# Reshaping a nanobody against a phenol hydroxylase subunit

The surface this nanobody covered, on a phenol hydroxylase subunit from Emcibacteraceae, was a patch of largely hydrophobic strands bordered by loops and a helix, with several glutamates among the nonpolar side chains. All structures and binding effects described here were computed, not measured.

Target sequence: MMGDLPLDERDRLIGFEKTATIIGIRRNRFIEFEFTVGAPELTVELVMPLAAFREFCELNHVRTVTTKADVKKDYEQLIWREGRGRDTLLSR

Starting nanobody: EVQLAESGGGLVEPGGSLRLSCAASGRPVSDLAMGWGRQAPGKQRELVATIRADGTTKYVDSVKGRFTISRDNAKNTVYLQMNSLKPEDTAVYYCNALVLSPSLRPYLSWGQGTQVTVSS

This is the structural model for those sequences.
């Protein structure tokens, strides 16, 4: 009766609040962020490219993405660069 | 993959103390975000204390000042020292770890649990 869970529930973090706090942009390409689960929060620090970060947030149902104030400009610039490049490839 | 085994639960009088142990294998505890949760009869499991890889700890307000999470990297073990125990602390206590694989797929591992009963 519990055997119909599509994946191991523990692997999908269902039932816990999940957030990401962007704390740095490394080499103008990599998002450095804290991923948190629950309260009191379990916290790990992760680094990945923007595309991987977006996929990670979608797959884990990250409810809130927050950017530290001192990183916000760099993050917005990275988002703009990645979007402009994608638009150019798609004949925009 | 990480495996977690709790021990140290038992029956204790109000005001007493217990130390729970969580022996980990598969990964060093110094690389993990770990914690303790508890589940009282008829209630949902709640997190009570956490320790991140850098050693930073956090607690739910109801245990702050009474419970201390710590770890011994040489023994690959995380502890929960519980002091000034109250009947409302009665629950099954579970060790947990937030693990991220090289493929960046997080999962939450739990142990089998250890019963703590605080009763006169």
């Amino acid at each position: 009766m519990m055997g119909d869970l599509p994946l191991d529930e523990r692997d999908r973090l269902i039932g816990f609040e999940k957030t990401a706090t962007i704390i740095g942009i490394r080499r103008n390409r990599f998002i450095e962020f804290e991923f948190t689960v629950g309260a009191p929060e379990l916290t790990v620090e992760l680094v990945m490219p923007l595309a991987a970060f977006r996929e990670f947030c979608e797959l884990n149902h990250v409810r809130t993405v927050t950017t530290k104030a001192d990183v916000k400009k760099d993050y917005e610039q990275l988002i703009w660069r990645e979007g402009r490049g994608r638009d150019t490839l798609l004949s925009r | 993959e990480v495996q977690l085994a709790e021990s140290g639960g038992g029956l204790v009088e109000p005001g007493g103390s217990l130390r729970l142990s969580c022996a980990a294998s598969g990964r060093p505890v110094s690389d993990l975000a770990m914690g303790w949760g508890r589940q009282a009869p008829g209630k949902q499991r709640e997190l009570v204390a956490t320790i991140r890889a850098d050693g930073t700890t956090k607690y739910v307000d109801s245990v702050k000042g009474r419970f201390t999470i710590s770890r011994d990297n040489a023994k690959n073990t995380v502890y929960l020292q519980m002091n000034s125990l109250k009947p409302e602390d009665t629950a099954v206590y579970y060790c947990n770890a937030l693990v991220l694989s090289p493929s960046l797929r997080p999962y939450l591992s739990w142990g089998q649990g250890t019963q703590v009963t605080v009763s006169s």

Residues are numbered sequentially along each chain, not by an antibody scheme. Each trial mutated the current lead, meaning the best design so far, in its antigen-binding loops (CDRs).

## CDR2 and CDR3 against the strands and loops

Trial 1 combined R52Y, Y59K and L104V. In CDR2, R52 formed a salt bridge with target E34 and rested on target T43, while Y59 grazed target P40. In CDR3, L104 brushed target F56. In summary, the prediction was a large setback. The variant could not be placed reliably on the target. Tyrosine cannot replace arginine's charge, so losing the salt bridge may have contributed.

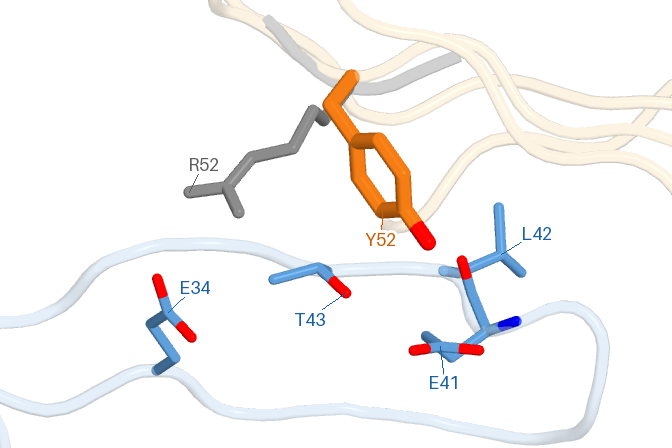
R52Y overlaid on the earlier pose near target E34 and T43, with the old side chain gray, the new one orange and target residues blue. Dashes in these pictures mark polar contacts in a single prediction; the discussion ignores those that don't recur across predictions.

Trial 2 made L98Q and L108F in CDR3. L98 sat among target F35, V37, L42 and V44, and L108 lay against target L13 and F16. The variant's affinity was estimated to be far lower than that of the current lead. No dependable binding mode emerged. A polar amide probably suited the hydrophobic cluster poorly, though phenylalanine's bulk could also have mattered.

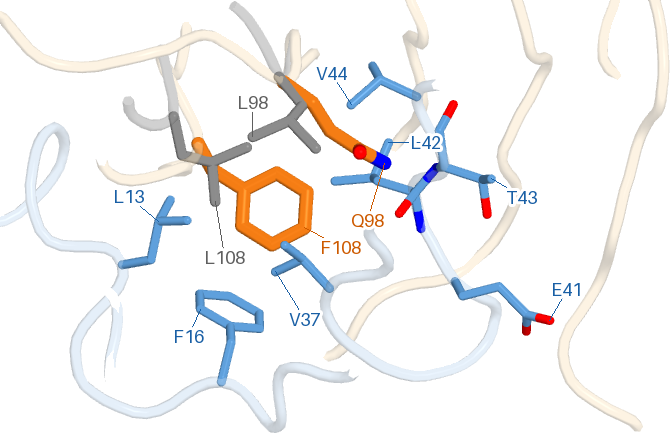
L98Q and L108F overlaid on the earlier pose near target L13, F16, V37 and V44.

Trial 3 changed the same leucines with L98K and L108I, and added Y107W, where the tyrosine skimmed target R10 and L13. For predicted binding, the combination was very harmful. The complex was too uncertain to read, but burying lysine's charge among nonpolar residues was a plausible cost.

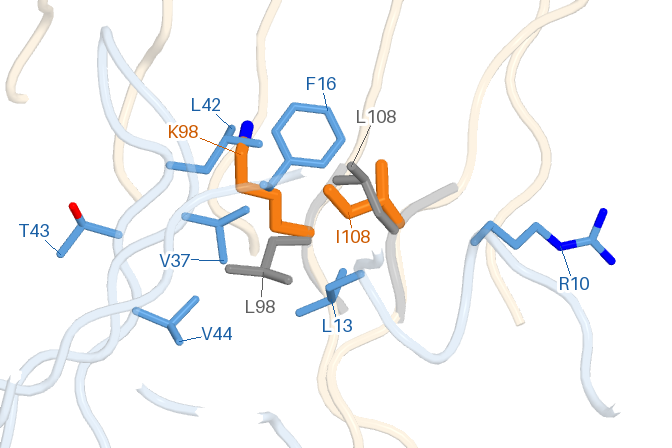
L98K and L108I overlaid on the earlier pose near target L13, F16, V37 and L42.

Trial 4 paired Y59I, at the light contact with target P40, with L108V, at the contact with target L13 and F16. Within the binder, these changes sharply decreased modelled affinity. No convincing placement was found. Valine may have been too short to fill leucine's space, although its effect was not isolated.

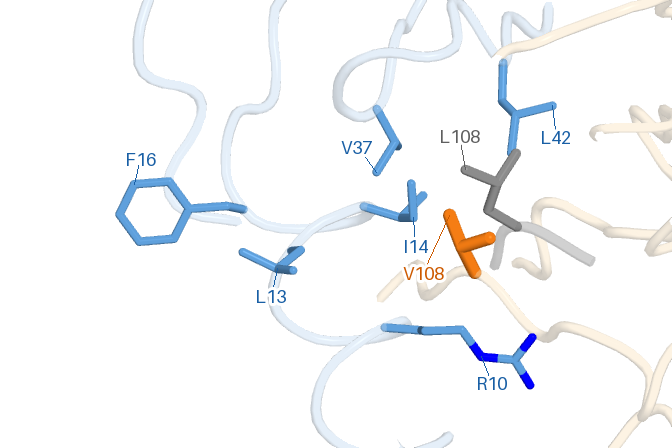
L108V beside target L13, F16, V37 and L42.

Trial 5 introduced L104I and Y107G. L104 had only brushed target F56, and Y107 target R10 and L13. The predicted result was a large setback. The binder's position became uncertain, which such faint contacts did not explain. Glycine may have made CDR3 too flexible.

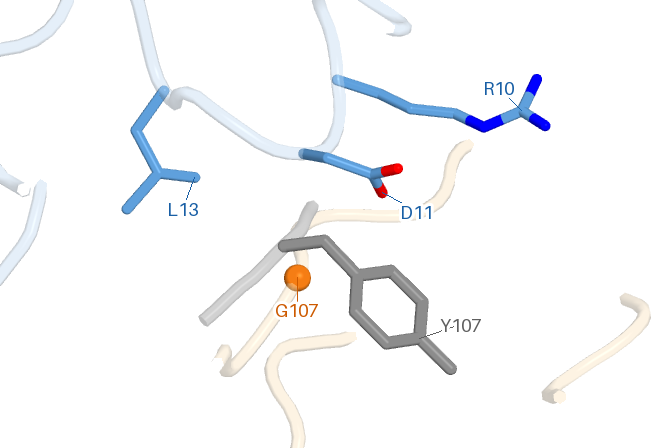
Y107G overlaid on the earlier pose near target R10, D11 and L13.

Trial 6 combined R52P, Y59D and Y107F, replacing the salt-bridge partner of target E34 and the tyrosines near target P40 and L13. Affinity was estimated to be lower than that of the current lead. The binder shifted: P52 met target E41, D59 had no stable partner, and F107 grazed target L13. Binder T50 traded its hydrogen bond to the backbone of target E41 for another to that residue, and both it and binder L47 left target P40. The new contacts apparently did not repay these losses and the missing salt bridge.

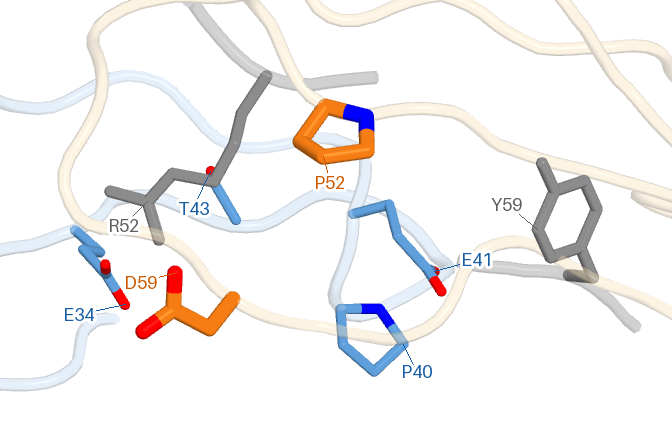
R52P and Y59D with target E34, P40, E41 and T43.

Trial 7 made T50L, R52I and L104I. T50 lay along target P40, E41 and L42, hydrogen-bonding to the backbone of E41, while R52 paired with target E34 and L104 skimmed target F56. For binding, the set was predicted to be very harmful. It yielded no trustworthy complex, perhaps because nonpolar side chains could make neither CDR2 polar link.

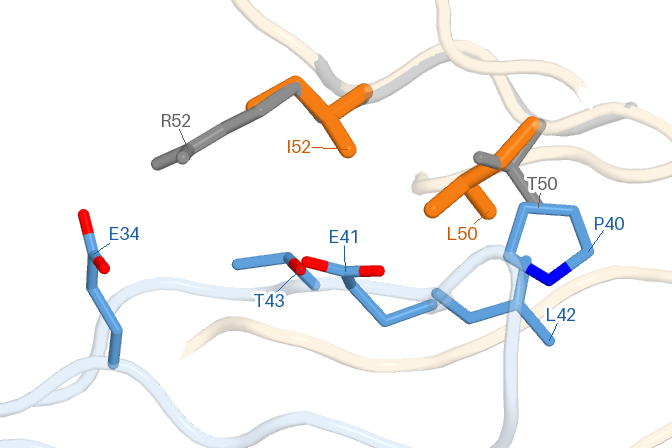
T50L and R52I overlaid on the earlier pose near target E34, P40 and E41.

Trial 8 tested L108W alone, at the leucine resting on target L13 and F16. The change greatly decreased the binder's expected affinity. No reliable arrangement was found, suggesting that tryptophan was too bulky here. The starting design remained the current lead.

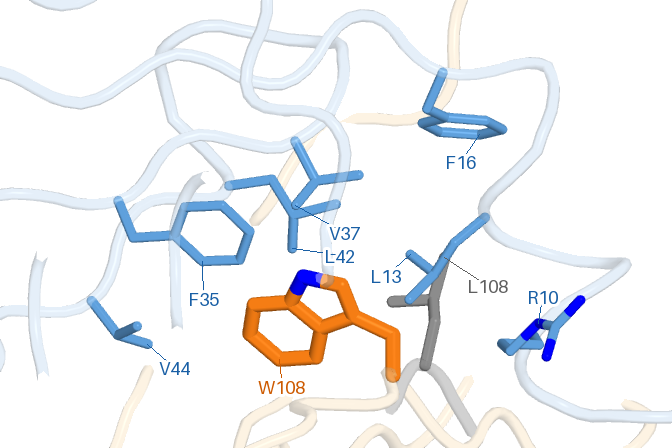
L108W among target L13, F16, F35 and V37.

## The helix edge and neighbouring strands

Trial 9 made D54N in CDR2 and R105I in CDR3, where neither original residue touched the target consistently. In summary, the prediction was an improvement, and both mutations were carried forward. N54 still had no steady partner, and I105 just reached target N60. Binder Y107 gained packing against target R12, while binder W110 left target F16. Removing a positive charge might have eased the approach to target R12, but the contacts offered no clear explanation.

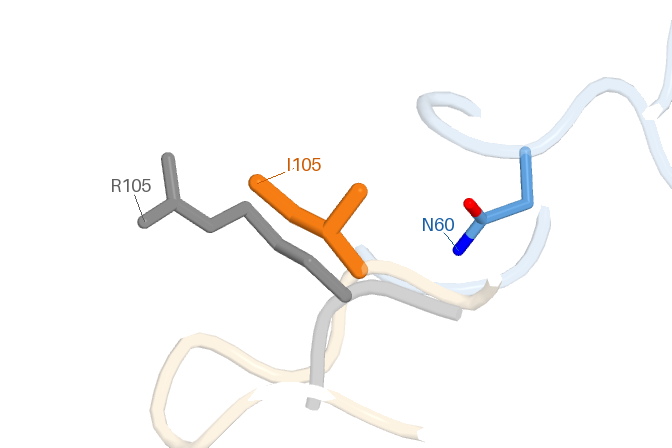
R105I beside target N60.

Trial 10 made G35S in CDR1, where the glycine lightly touched target L42. The variant's affinity was estimated to be far below that of the current lead. Serine touched that leucine just as lightly. Binder W110 gained target E9 and F16, but binder A33 lost target T43, and binder L47 lost target G38 and L42. Even a small side chain seemed to disturb the surrounding fit.

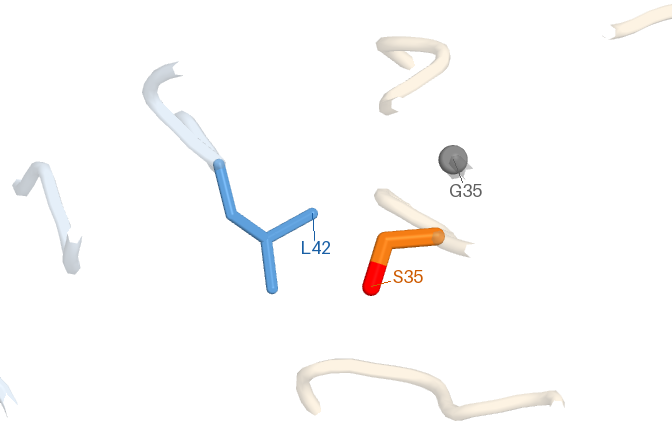
G35S beside target L42.

Trial 11 made L100G, removing a CDR3 side chain that lay against target L46. For modelled binding, this was very harmful. Glycine scarcely reached that residue, the binder moved, and its L98, P106 and Y107 lost target F35, L13 and R12, respectively. A side chain here probably helped brace the whole loop.

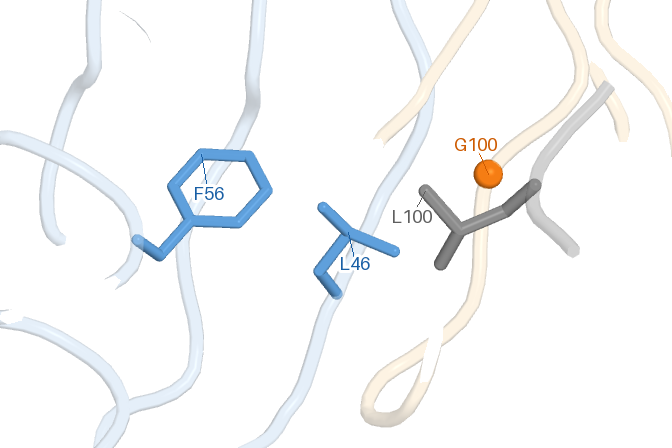
L100G with target L46 and F56.

Trial 12 combined R52K, L104I and P106R. R52 paired with target E34, L104 skimmed target M48, F56 and N60, and P106 nestled among target L13, F35, F56 and N60. These changes steeply decreased the binder's predicted affinity. Its placement was unresolved. Lysine preserved the charge at position 52, so the long, charged arginine in proline's mostly nonpolar niche was a likelier, though unproven, cause.

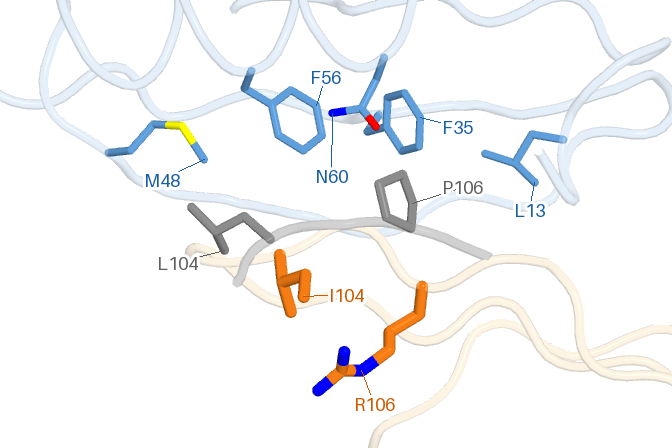
P106R and L104I overlaid on the earlier pose near target F35, M48, F56 and N60.

Trial 13 made A33M in CDR1 and R52L. Both original residues leaned on target T43, and R52 also bridged to target E34. The computed verdict was a large setback. No credible binding mode appeared, possibly through crowding by methionine, loss of the charge pair, or both.

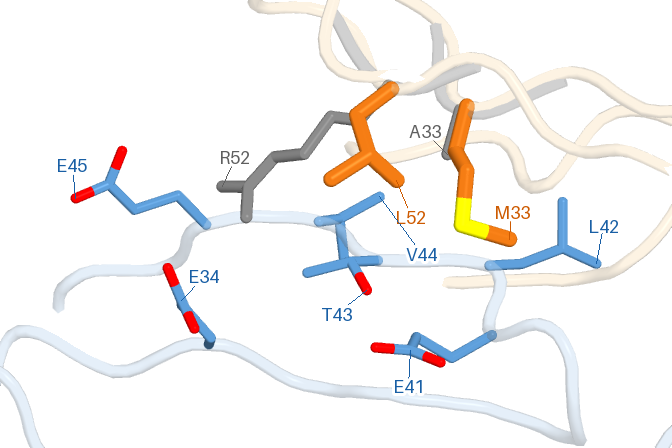
A33M and R52L overlaid on the earlier pose near target E34 and T43.

## CDR3 along the helix

Trial 14 tested P106A alone, at the proline surrounded by target L13, F35, F56 and N60. Affinity was estimated to be higher than that of the current lead, and the mutation was kept. Alanine retained only the packing against target F35, but the backbones of binder A106 and L104 now hydrogen-bonded to target N60, and binder L108 reached target L42. Proline lacks a backbone NH, so alanine probably freed a donor while staying small enough to fit.

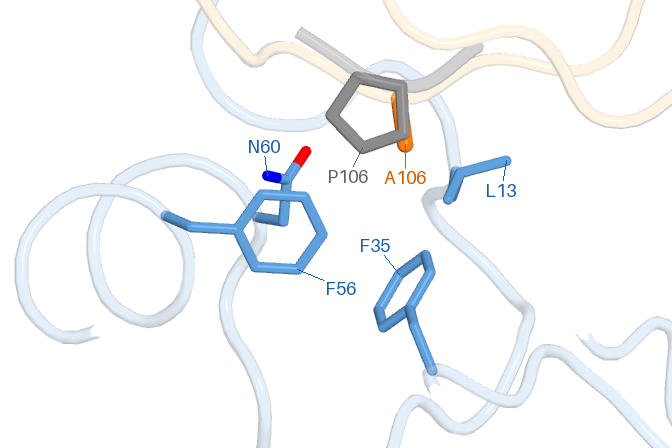
P106A with target L13, F35, F56 and N60.

Trial 15 made L100V, S101T and P102S. L100 by then contacted target L46 and F56, while the other two had no lasting contacts. For predicted binding, the trio was beneficial, and it entered the current lead. V100 kept only target F56, and T101 and S102 stayed unengaged, but binder L104 settled against target M48, A52 and E55. The mutations may together have reshaped the loop to seat that leucine.

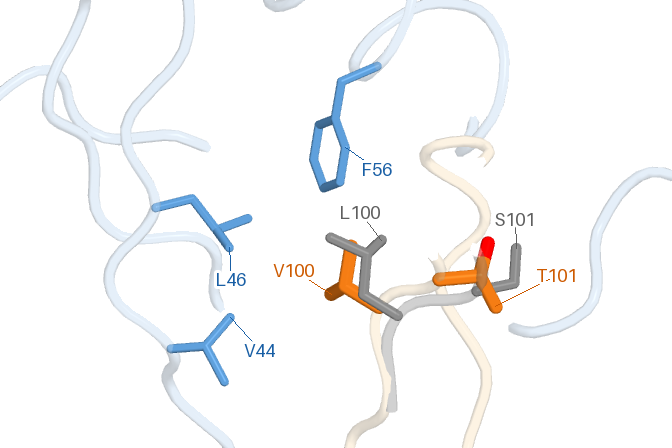
L100V and S101T with target V44, L46 and F56.

Trial 16 paired L104Q with A106T. L104 lay against target M48, A52, E55 and F56, A106 against target F35, and both backbones bonded to target N60. The changes decreased the binder's computed affinity. T106 added packing and another hydrogen bond to target N60, but Q104 packed only against target F56. Binder V100 lost target F56, and binder I105 and Y107 lost target R12. The lost packing probably outweighed the extra bond.

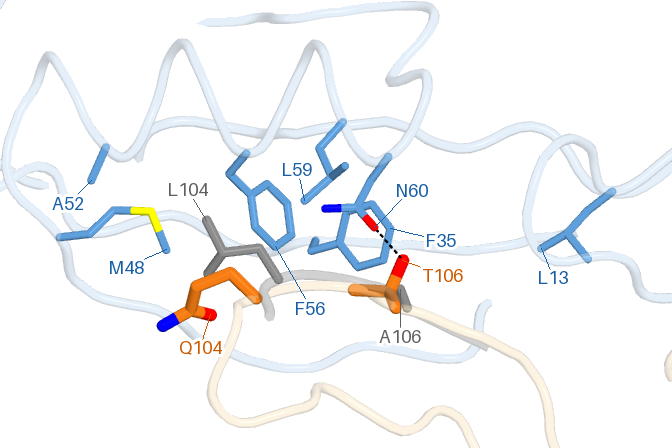
L104Q and A106T with target F35, M48, A52, F56 and N60.

Trial 17 made Y107F, removing the hydroxyl from a ring that rested on target R12. In summary, the prediction was a neutral change, and the current lead kept its tyrosine. Phenylalanine made the same contact, suggesting that the hydroxyl contributed little.

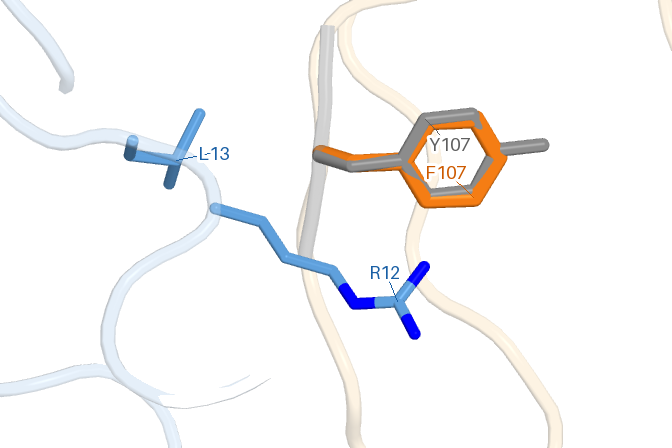
Y107F beside target R12 and L13.

Trial 18 combined L104V, A106N and L108T, at residues lying against the target's helix, its F35, and its L13 and F16, respectively. Affinity was estimated to be much lower than that of the current lead. The binder shifted, V104 merely grazed target L59 and N60, and T108 lost target F16. N106 added a hydrogen bond to target N60, which apparently could not offset shortening both leucines.

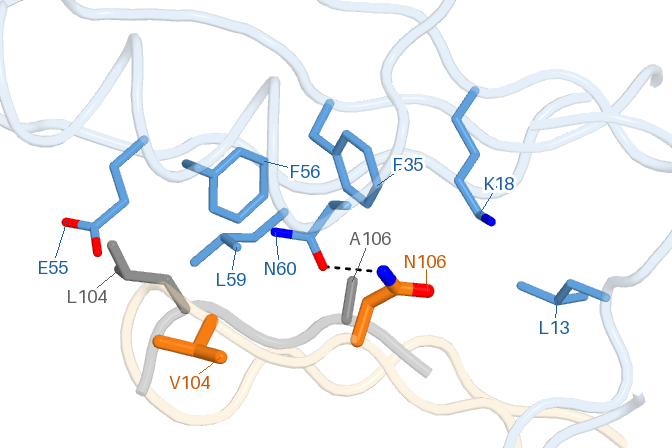
L104V and A106N with target F35, F56, L59 and N60.

Trial 19 made G35Y, A106V and Y107L. G35 had brushed target L42, A106 met target F35 and N60, and Y107 rested on target R12. For binding, the set was predicted to be very harmful. Y35 pressed against target L42, V106 broadened its packing, and L107 moved to target D11. However, the binder shifted, and its L47 lost target F16, G38 and P40. As with serine, a side chain at binder position 35 may have displaced this framework contact.

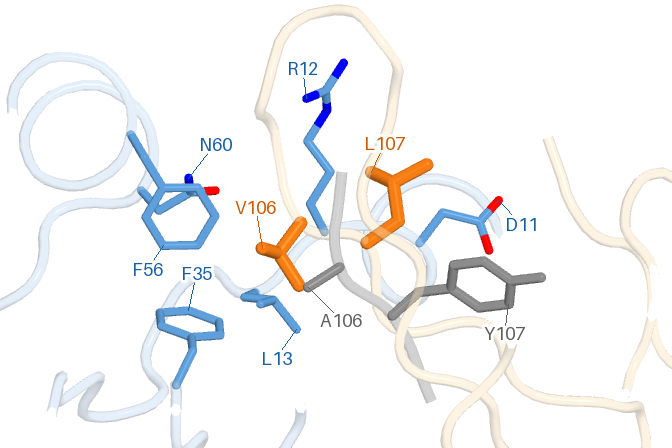
A106V and Y107L with target D11, R12, F35 and N60.

## The whole interface

The best design came from trial 15 and carried D54N, L100V, S101T, P102S, R105I and P106A. It was predicted to bind far better than the start, with a confidently modelled interface.

Final nanobody: EVQLAESGGGLVEPGGSLRLSCAASGRPVSDLAMGWGRQAPGKQRELVATIRANGTTKYVDSVKGRFTISRDNAKNTVYLQMNSLKPEDTAVYYCNALVVTSSLIAYLSWGQGTQVTVSS

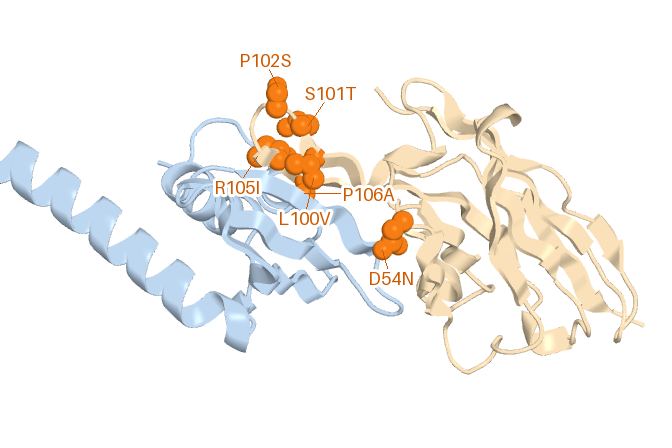
The final complex, with the target pale blue, the binder pale orange and side chains that differ from the start as orange spheres.

The predictions favored a hydrophobic core: binder L98 among target F35, V37, L42 and V44, binder L108 against target L13 and F16, and framework L47 over target F16 and the loop around target P40. Beside it, they favored keeping CDR2's polar links, with T50 bonded to the backbone of target E41 and R52 paired with target E34, although neither was mutated alone. Binder K58, never varied, formed a salt bridge with target E41.

In CDR3, the favored arrangement had a nonpolar side chain at 100, leucine at 104 against the target's helix, isoleucine at 105 against target R12 and L59, and an aromatic ring at 107. At 106, it had a small alanine whose backbone could bond to target N60.

The predictions disfavored a side chain at binder position 35, glycine at 100 and tryptophan at 108. On the weaker evidence of combined mutations, they also disfavored polar or charged residues at 98, arginine at 106, replacing the leucines at 104 and 108, and gaining a hydrogen bond at the expense of hydrophobic packing.